Shaping a minibinder against LGG-2

The site on LGG-2, an autophagy protein from Caenorhabditis elegans, posed a problem of mixed chemistry. Oily side chains lay among charged ones, so a binder had to cover nonpolar surface without stripping water from charges it could not pair.

The target sequence was: MSGNRGGSYISGIVPSFKERRPFHERQKDVEEIRSQQPNKVPVIIERFDGERSLPLMDRCKFLVPEHITVAELMSIVRRRLQLHPQQAFFLLVNERSMVSNSMSMSNLYSQERDPDGFVYMVYTSQPAFG

The starting minibinder, 76 residues long, was: EAEIEAEVEAILERAARRFRDYRRRGLTTARLFVELADFIGEWDDVGSGNPAATGASWEAIRRRFREPIREYLRRR

Backbone model:
Amino acid sequence: MSGNRGGSYISGIVPSFKERRPFHERQKDVEEIRSQQPNKVPVIIERFDGERSLPLMDRCKFLVPEHITVAELMSIVRRRLQLHPQQAFFLLVNERSMVSNSMSMSNLYSQERDPDGFVYMVYTSQPAFG
Amino acid sequence: EAEIEAEVEAILERAARRFRDYRRRGLTTARLFVELADFIGEWDDVGSGNPAATGASWEAIRRRFREPIREYLRRR
């Protein structure tokens, strides 16, 4: 009983997008929006589960122009969260550090998309896990 | 029409119960905002610049989502 480190009924009580929406529905979401807006990348951006200092966004499902860079996306999310310019902010893809901040979203999509068709990102104030 | 309005109220009533549950559990109510946006299939076009709604009251959420839910049900 004392060895249960995965119990997170308080800290992990906000279910992730994958937990809230079945795979088939997520795949259908991507198929529909990609047919309507083929020049945009569907991205899920969520707060890292252990994050304590950054606010939770009121959206997790984003359409991102394929030509912008990961760095530009980071700037947009910082502004959406109203972060002070000096606040630490990191955006991780597939739960790890990004390969390059200068990578376009179209290249990121080709390299990192999930089987359901979304790119999954998390934001955190602390780089220690990545 | 009356059927759609009844469905809107039923959905909002379920959302109100989740809002109260989240508050009772000490969870941010921004979570409910995300869930409702997911339900009606809302996407965020990057670049809107709107700040995150991290502490919305139930009344604000109800006002924000009533018409979008109605439109979603009309298309279904």

All structures and outcomes here were computed, and none was confirmed by experiment. In each round, a script made replacements in the working design, meaning the best binder so far. The starting binder could not be placed on the target with confidence.

When W43Y/D45A was introduced in round 1, predicted binding declined. These loop replacements shrank an aromatic ring and removed a negative charge. Neither version had a reliable placement, so contacts could not explain the decline, and the starting design stayed.

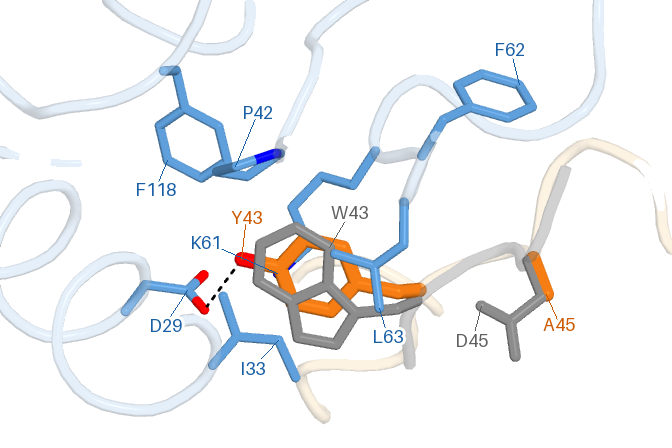
W43Y/D45A, with old side chains in gray, new ones in orange and target residues, including Ile33, Phe62 and Phe118, in blue. Throughout, dashed lines are the polar contacts of just the one model drawn; a bond that most other predictions lack is treated as absent in the text.

The binder with F33L/G47A, in round 2, was expected to bind more tightly and became the working design. It now had a credible position, with Leu33 in its second helix resting against the target's Asp58. Ala47, in a loop, made no lasting contact. Either replacement might have helped by adjusting the binder's own shape.

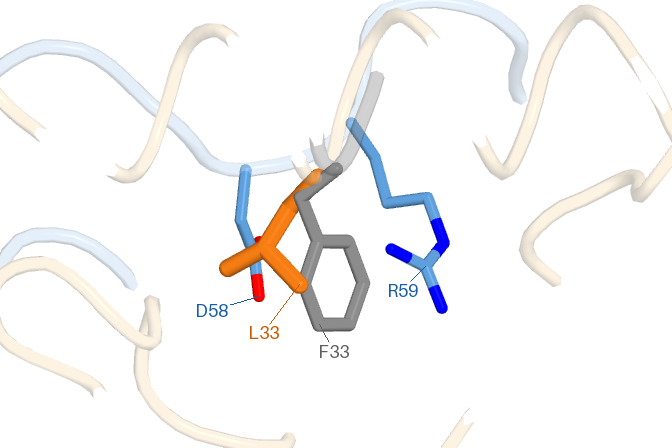
F33L beside the target's Asp58 and Arg59.

Round 3 tried R31A/V34D, which slightly impaired predicted binding and was dropped. In the second helix, Ala31 kept contact with the target's Val14 but lost Leu56. Asp34 formed a salt bridge to the target's Arg20 and hydrogen bonds to the backbone of Asp58 and Cys60. The cost of partly burying a carboxylate may have outweighed those gains.

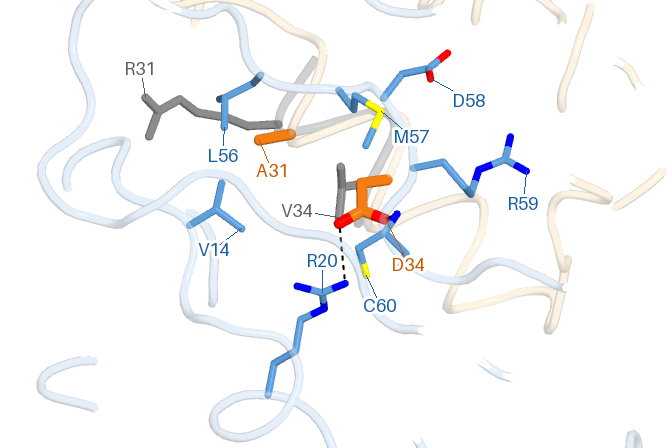
R31A/V34D among target residues including Val14, Arg20, Asp58 and Cys60.

Once A30G/R31P was introduced in round 4, the modelled interaction persisted largely unaltered, and the pair was not kept. The binder's Ala30 had leaned on the target's Leu56 and Asp58, whereas glycine only grazed Leu56. Pro31 retained the target's Val14 and Leu56, added Gly12 and removed a positive charge near Arg47. Losses and gains may have cancelled.

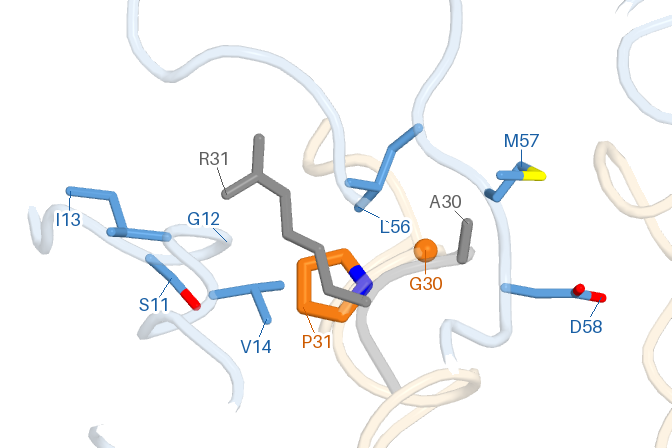
A30G/R31P near the target's Gly12, Val14, Leu56 and Asp58.

For Y22V/T54I in round 5, the computed verdict was unfavorable, and the working design stood. Position 22, in the first helix, made no steady contact before or after. In the loop, Thr54 had brushed the target's Pro55 and Leu56, while isoleucine lay against Met57 and Asp58. The second helix lost contacts with the target's Asp58 and Arg59, suggesting that the larger residue displaced it.

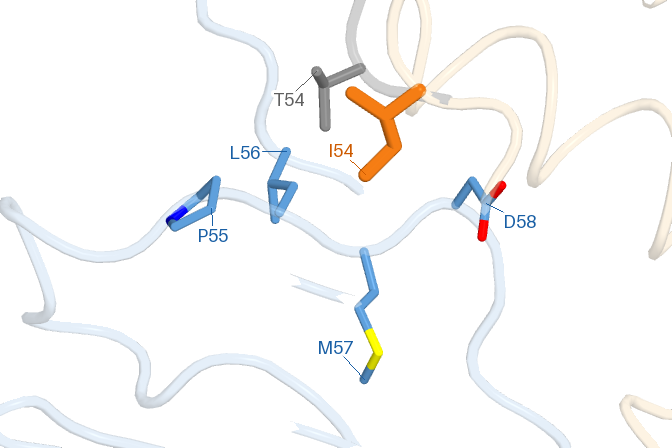
T54I beside the target's Pro55, Leu56, Met57 and Asp58.

With L33V/N50D in round 6, predicted binding held steady, and neither replacement was retained. Val33 met the target's Asp58 as leucine had. In the loop, Asn50 had only skimmed the target's Arg80, whereas aspartate made a backbone hydrogen bond there and a salt bridge to Arg59. However, the binder's Glu42 lost its own bridge to that same Arg59, so one charge pair apparently just replaced another.

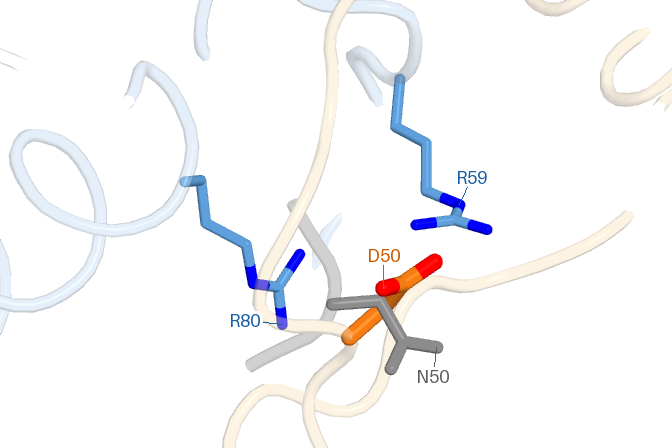
N50D with the target's Arg59 and Arg80.

The binder carrying L27T/A30Y, in round 7, was expected to bind about as well as the working design, which stayed in place. Loop position 27 shifted from the target's Ser11 to Gly12, and Tyr30 reached the target's Met57 as well as Leu56 and Asp58. Meanwhile the binder's Val34 changed partners, so the extra bulk seemed mainly to rearrange the interface.

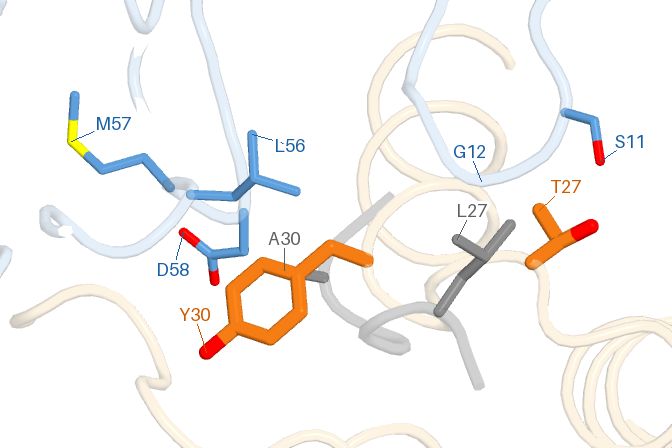
L27T/A30Y near the target's Ser11, Gly12, Leu56 and Met57.

Round 8 brought T28P/R31A/E67P, which improved predicted binding and was carried forward. Pro28 touched the target's Leu56 as threonine had, and position 67, in the third helix, had no steady contact either way. Arg31 had lain against the target's Val14 and Leu56, close to the like charge of Arg47. Alanine gave up most of that contact but removed the charge. Relief of repulsion was a plausible contributor, though it was not isolated, and removing this arginine had brought no net gain in rounds 3 and 4.

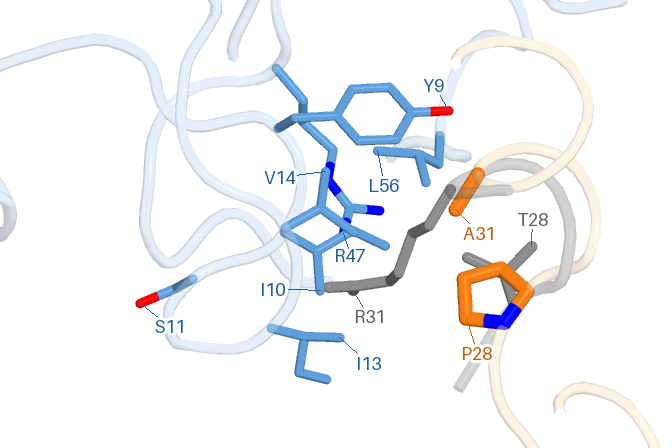
T28P/R31A with target residues including Val14, Arg47 and Leu56.

When W43H/D45Y went into the working design in round 9, predicted binding fell sharply, and the pair was discarded. The binder's Trp43 had nestled among the target's Asp29, Ile33, Pro42, Lys61, Phe62, Leu63 and Phe118, while its Asp45 had paired with the target's Lys40. The variant could not be placed reliably. Histidine, smaller and more polar, probably suited that largely oily pocket poorly, although Tyr45 may have shared the blame.

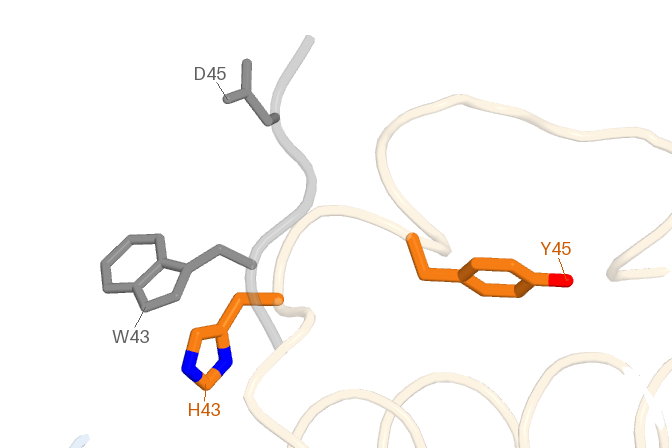
W43H/D45Y, with the old binder laid onto the new pose and no target residue near enough to draw.

Once A31R/V34A was introduced in round 10, the modelled interaction weakened greatly, so Ala31 and Val34 stayed. Arg31 again sat near the target's Arg47. Ala34 made a backbone hydrogen bond with the target's Asp58 but lost valine's contact with Arg59, and the binder's Pro28 came away from the target's Leu56. Renewed repulsion and thinner packing could both have contributed.

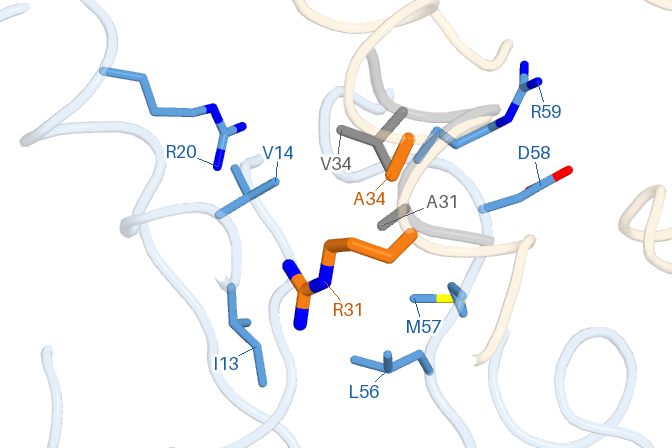
A31R/V34A near the target's Val14, Leu56, Asp58 and Arg59.

For W43F/V46I in round 11, the predicted effect was neutral, and the pair was set aside. Phe43 occupied the tryptophan's pocket, though without reaching the target's Pro42 or Phe62. Ile46 kept valine's backbone hydrogen bond to the target's Leu63 and its contacts with Phe62, Val64 and Ile76, trading Pro65 for Leu73. Together, these conservative replacements seemed to preserve the loop's hydrophobic fit.

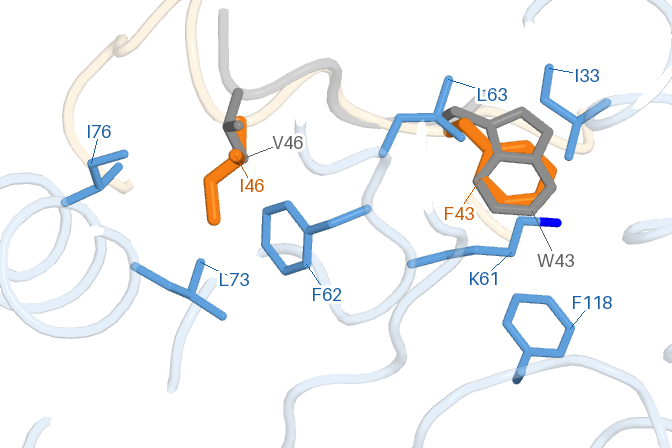
W43F/V46I among the target's Ile33, Leu63, Leu73, Ile76 and Phe118.

With V34F/G41T in round 12, predicted binding dropped steeply, and the variant was rejected. Val34 had rested on the target's Asp58 and Arg59, and the binder's Gly41 had lightly touched the target's Lys61. No dependable placement remained. The ring may have been too bulky, or threonine may have blocked a loop shape that glycine allowed.

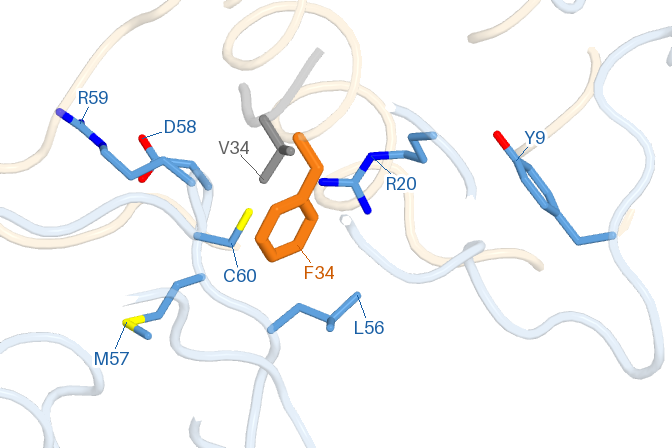
V34F with target residues including Arg20, Asp58 and Arg59.

The binder with L27T/A31M/W43F, in round 13, was expected to bind far less tightly and was not kept. Leu27 had contacted the target's Ile13, with Ala31 and Trp43 also at the interface, but the variant's position was uncertain. L27T and W43F had each been tolerated in other company, which cast suspicion on the long Met31 side chain or on the combination.

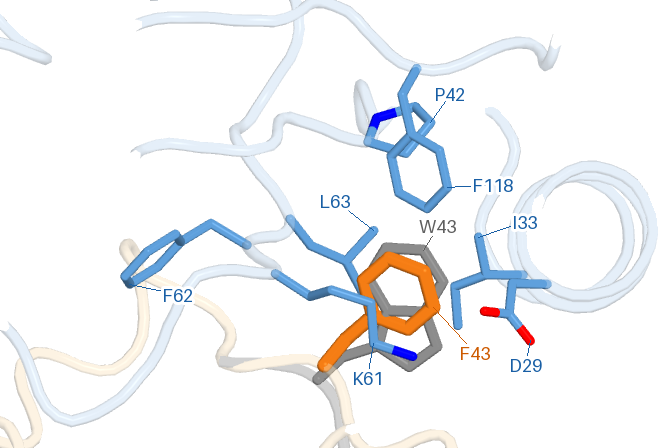
W43F among target residues including Ile33, Pro42, Leu63 and Phe118.

Round 14 tested A30M/A53R, which hardly moved predicted binding and was left behind. Met30 added contact with the target's Met57. In the loop, Ala53 had grazed the target's Asp58, whereas arginine hydrogen bonded to Gln82. Small contact losses at the binder's Trp43 and Val46 may have offset these additions.

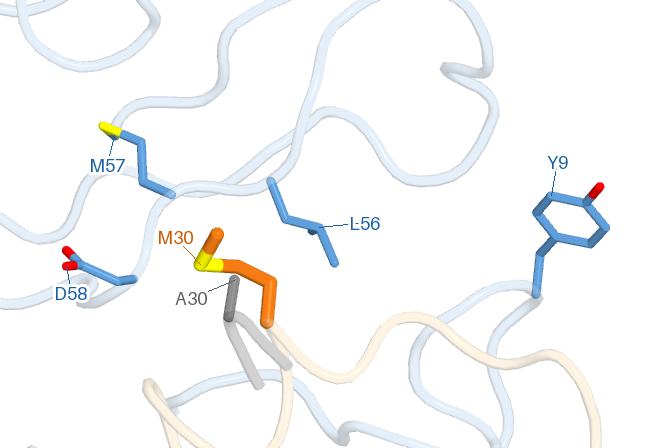
A30M beside the target's Tyr9, Leu56, Met57 and Asp58.

Once F39R/D45L was introduced in round 15, the computed interaction stayed much the same, and the working design was unchanged. Position 39, in the second helix, had no lasting target contact in either form. Leu45 exchanged aspartate's salt bridge with the target's Lys40 for nonpolar contact with Leu63, suggesting that the bridge was dispensable.

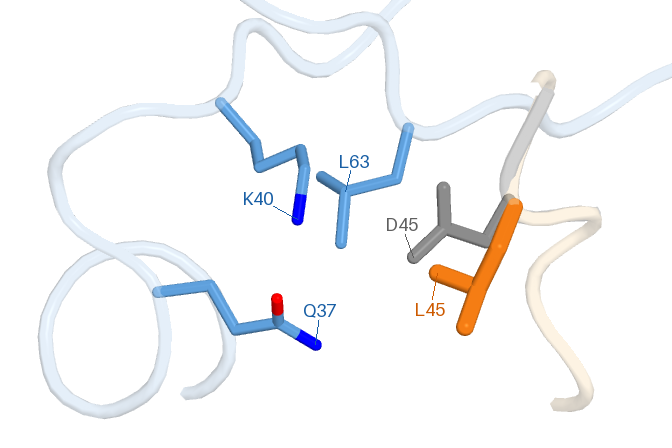
D45L near the target's Gln37, Lys40 and Leu63.

For L33H/D38E in round 16, the modelled verdict was neutral, and neither replacement was adopted. His33 stayed against the target's Asp58 and added a hydrogen bond to its backbone. Further along the helix, Glu38 preserved aspartate's salt bridge to the target's Arg20 and also reached Phe17. Either acid appeared able to serve there.

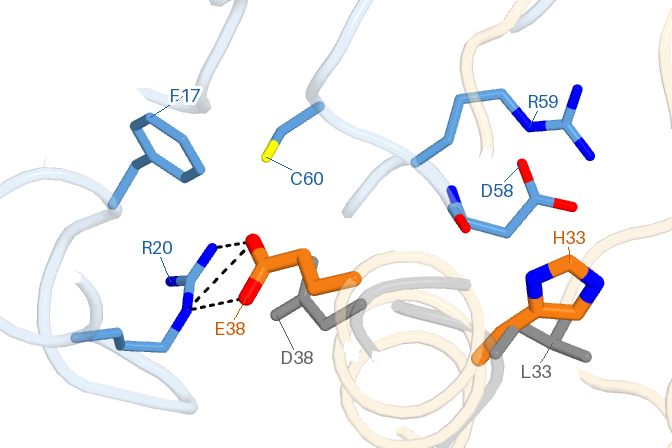
L33H/D38E with the target's Phe17, Arg20 and Asp58.

When L33G/D45P was introduced in round 17, predicted binding improved, giving a new working design. Gly33 only brushed the target's Asp58, and Pro45 gave up the bridge to the target's Lys40 for a faint touch on Leu63. The gains lay elsewhere. The binder's Val34 made a backbone hydrogen bond with the target's Asp58, its Asp44 took over from Glu42 in pairing with the target's Arg59, and its Pro51 met the target's Arg80. Proline may have stiffened the loop while glycine let the helix settle closer, but their effects were not separated.

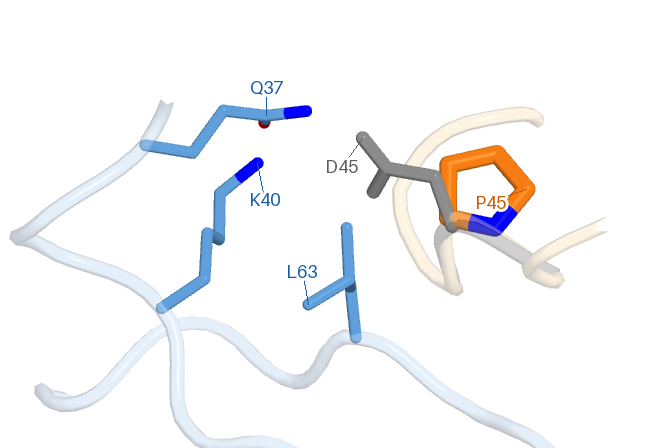
D45P near the target's Gln37, Lys40 and Leu63.

The binder with P45L/G49V/A53E, in round 18, was expected to bind less tightly and was dropped. Leu45 made fuller contact with the target's Leu63, while Val49 lost glycine's slight touch on the target's Arg80. The binder's Ala53 had by now tucked against the target's Met57 and Arg80, with backbone hydrogen bonds to Asp58 and Arg80. Glutamate lost all of this and merely skimmed the target's Gln82, suggesting that the larger side chains had unseated this part of the loop.

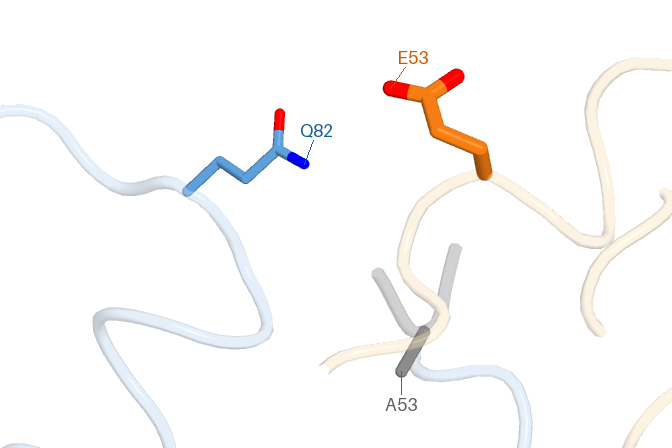
A53E beside the target's Gln82, with the old binder laid onto the new pose.

The best design overall was the one from round 17, carrying T28P/R31A/F33G/D45P/G47A/E67P relative to the start. Its predicted binding was far better than the starting binder's, and its interface was modelled with moderate confidence.

Its sequence was: EAEIEAEVEAILERAARRFRDYRRRGLPTAALGVELADFIGEWDPVASGNPAATGASWEAIRRRFRPPIREYLRRR

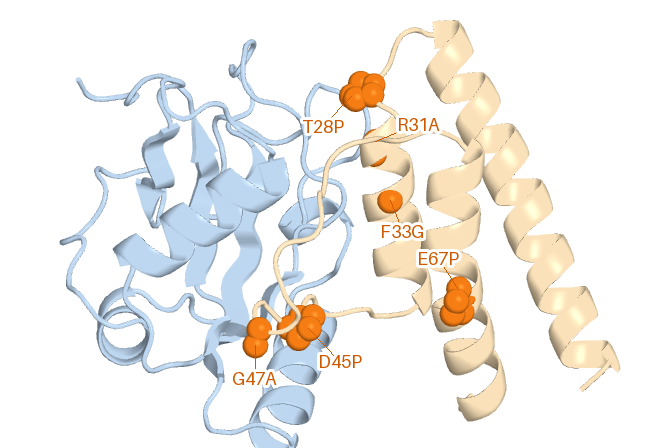
The final complex, with the target in pale blue, the binder in pale orange and side chains that differ from the start as orange spheres.

The predictions favored a binder anchored by a loop, with a large aromatic at position 43 in the pocket around the target's Ile33, Leu63 and Phe118, and a branched hydrophobic residue at 46 against the target's Phe62, Val64 and Ile76. Between them, the binder's Asp44, never itself replaced, paired with the target's Arg59 and Arg80 and made backbone hydrogen bonds to Lys61 and Leu63. Support came from an acid at binder position 38 facing the target's Arg20, and from a compact valine at 34 and alanine at 53, both bonded to the backbone of the target's Asp58.

The favored combinations also held small residues at binder positions 31 and 33 and prolines at 28 and 45. Combinations to avoid included those with histidine at 43, arginine or methionine at 31, phenylalanine at 34, or glutamate at 53, though none of these was tested alone. Extra salt bridges or bulk around the rim often just traded one contact for another, without improving predicted binding.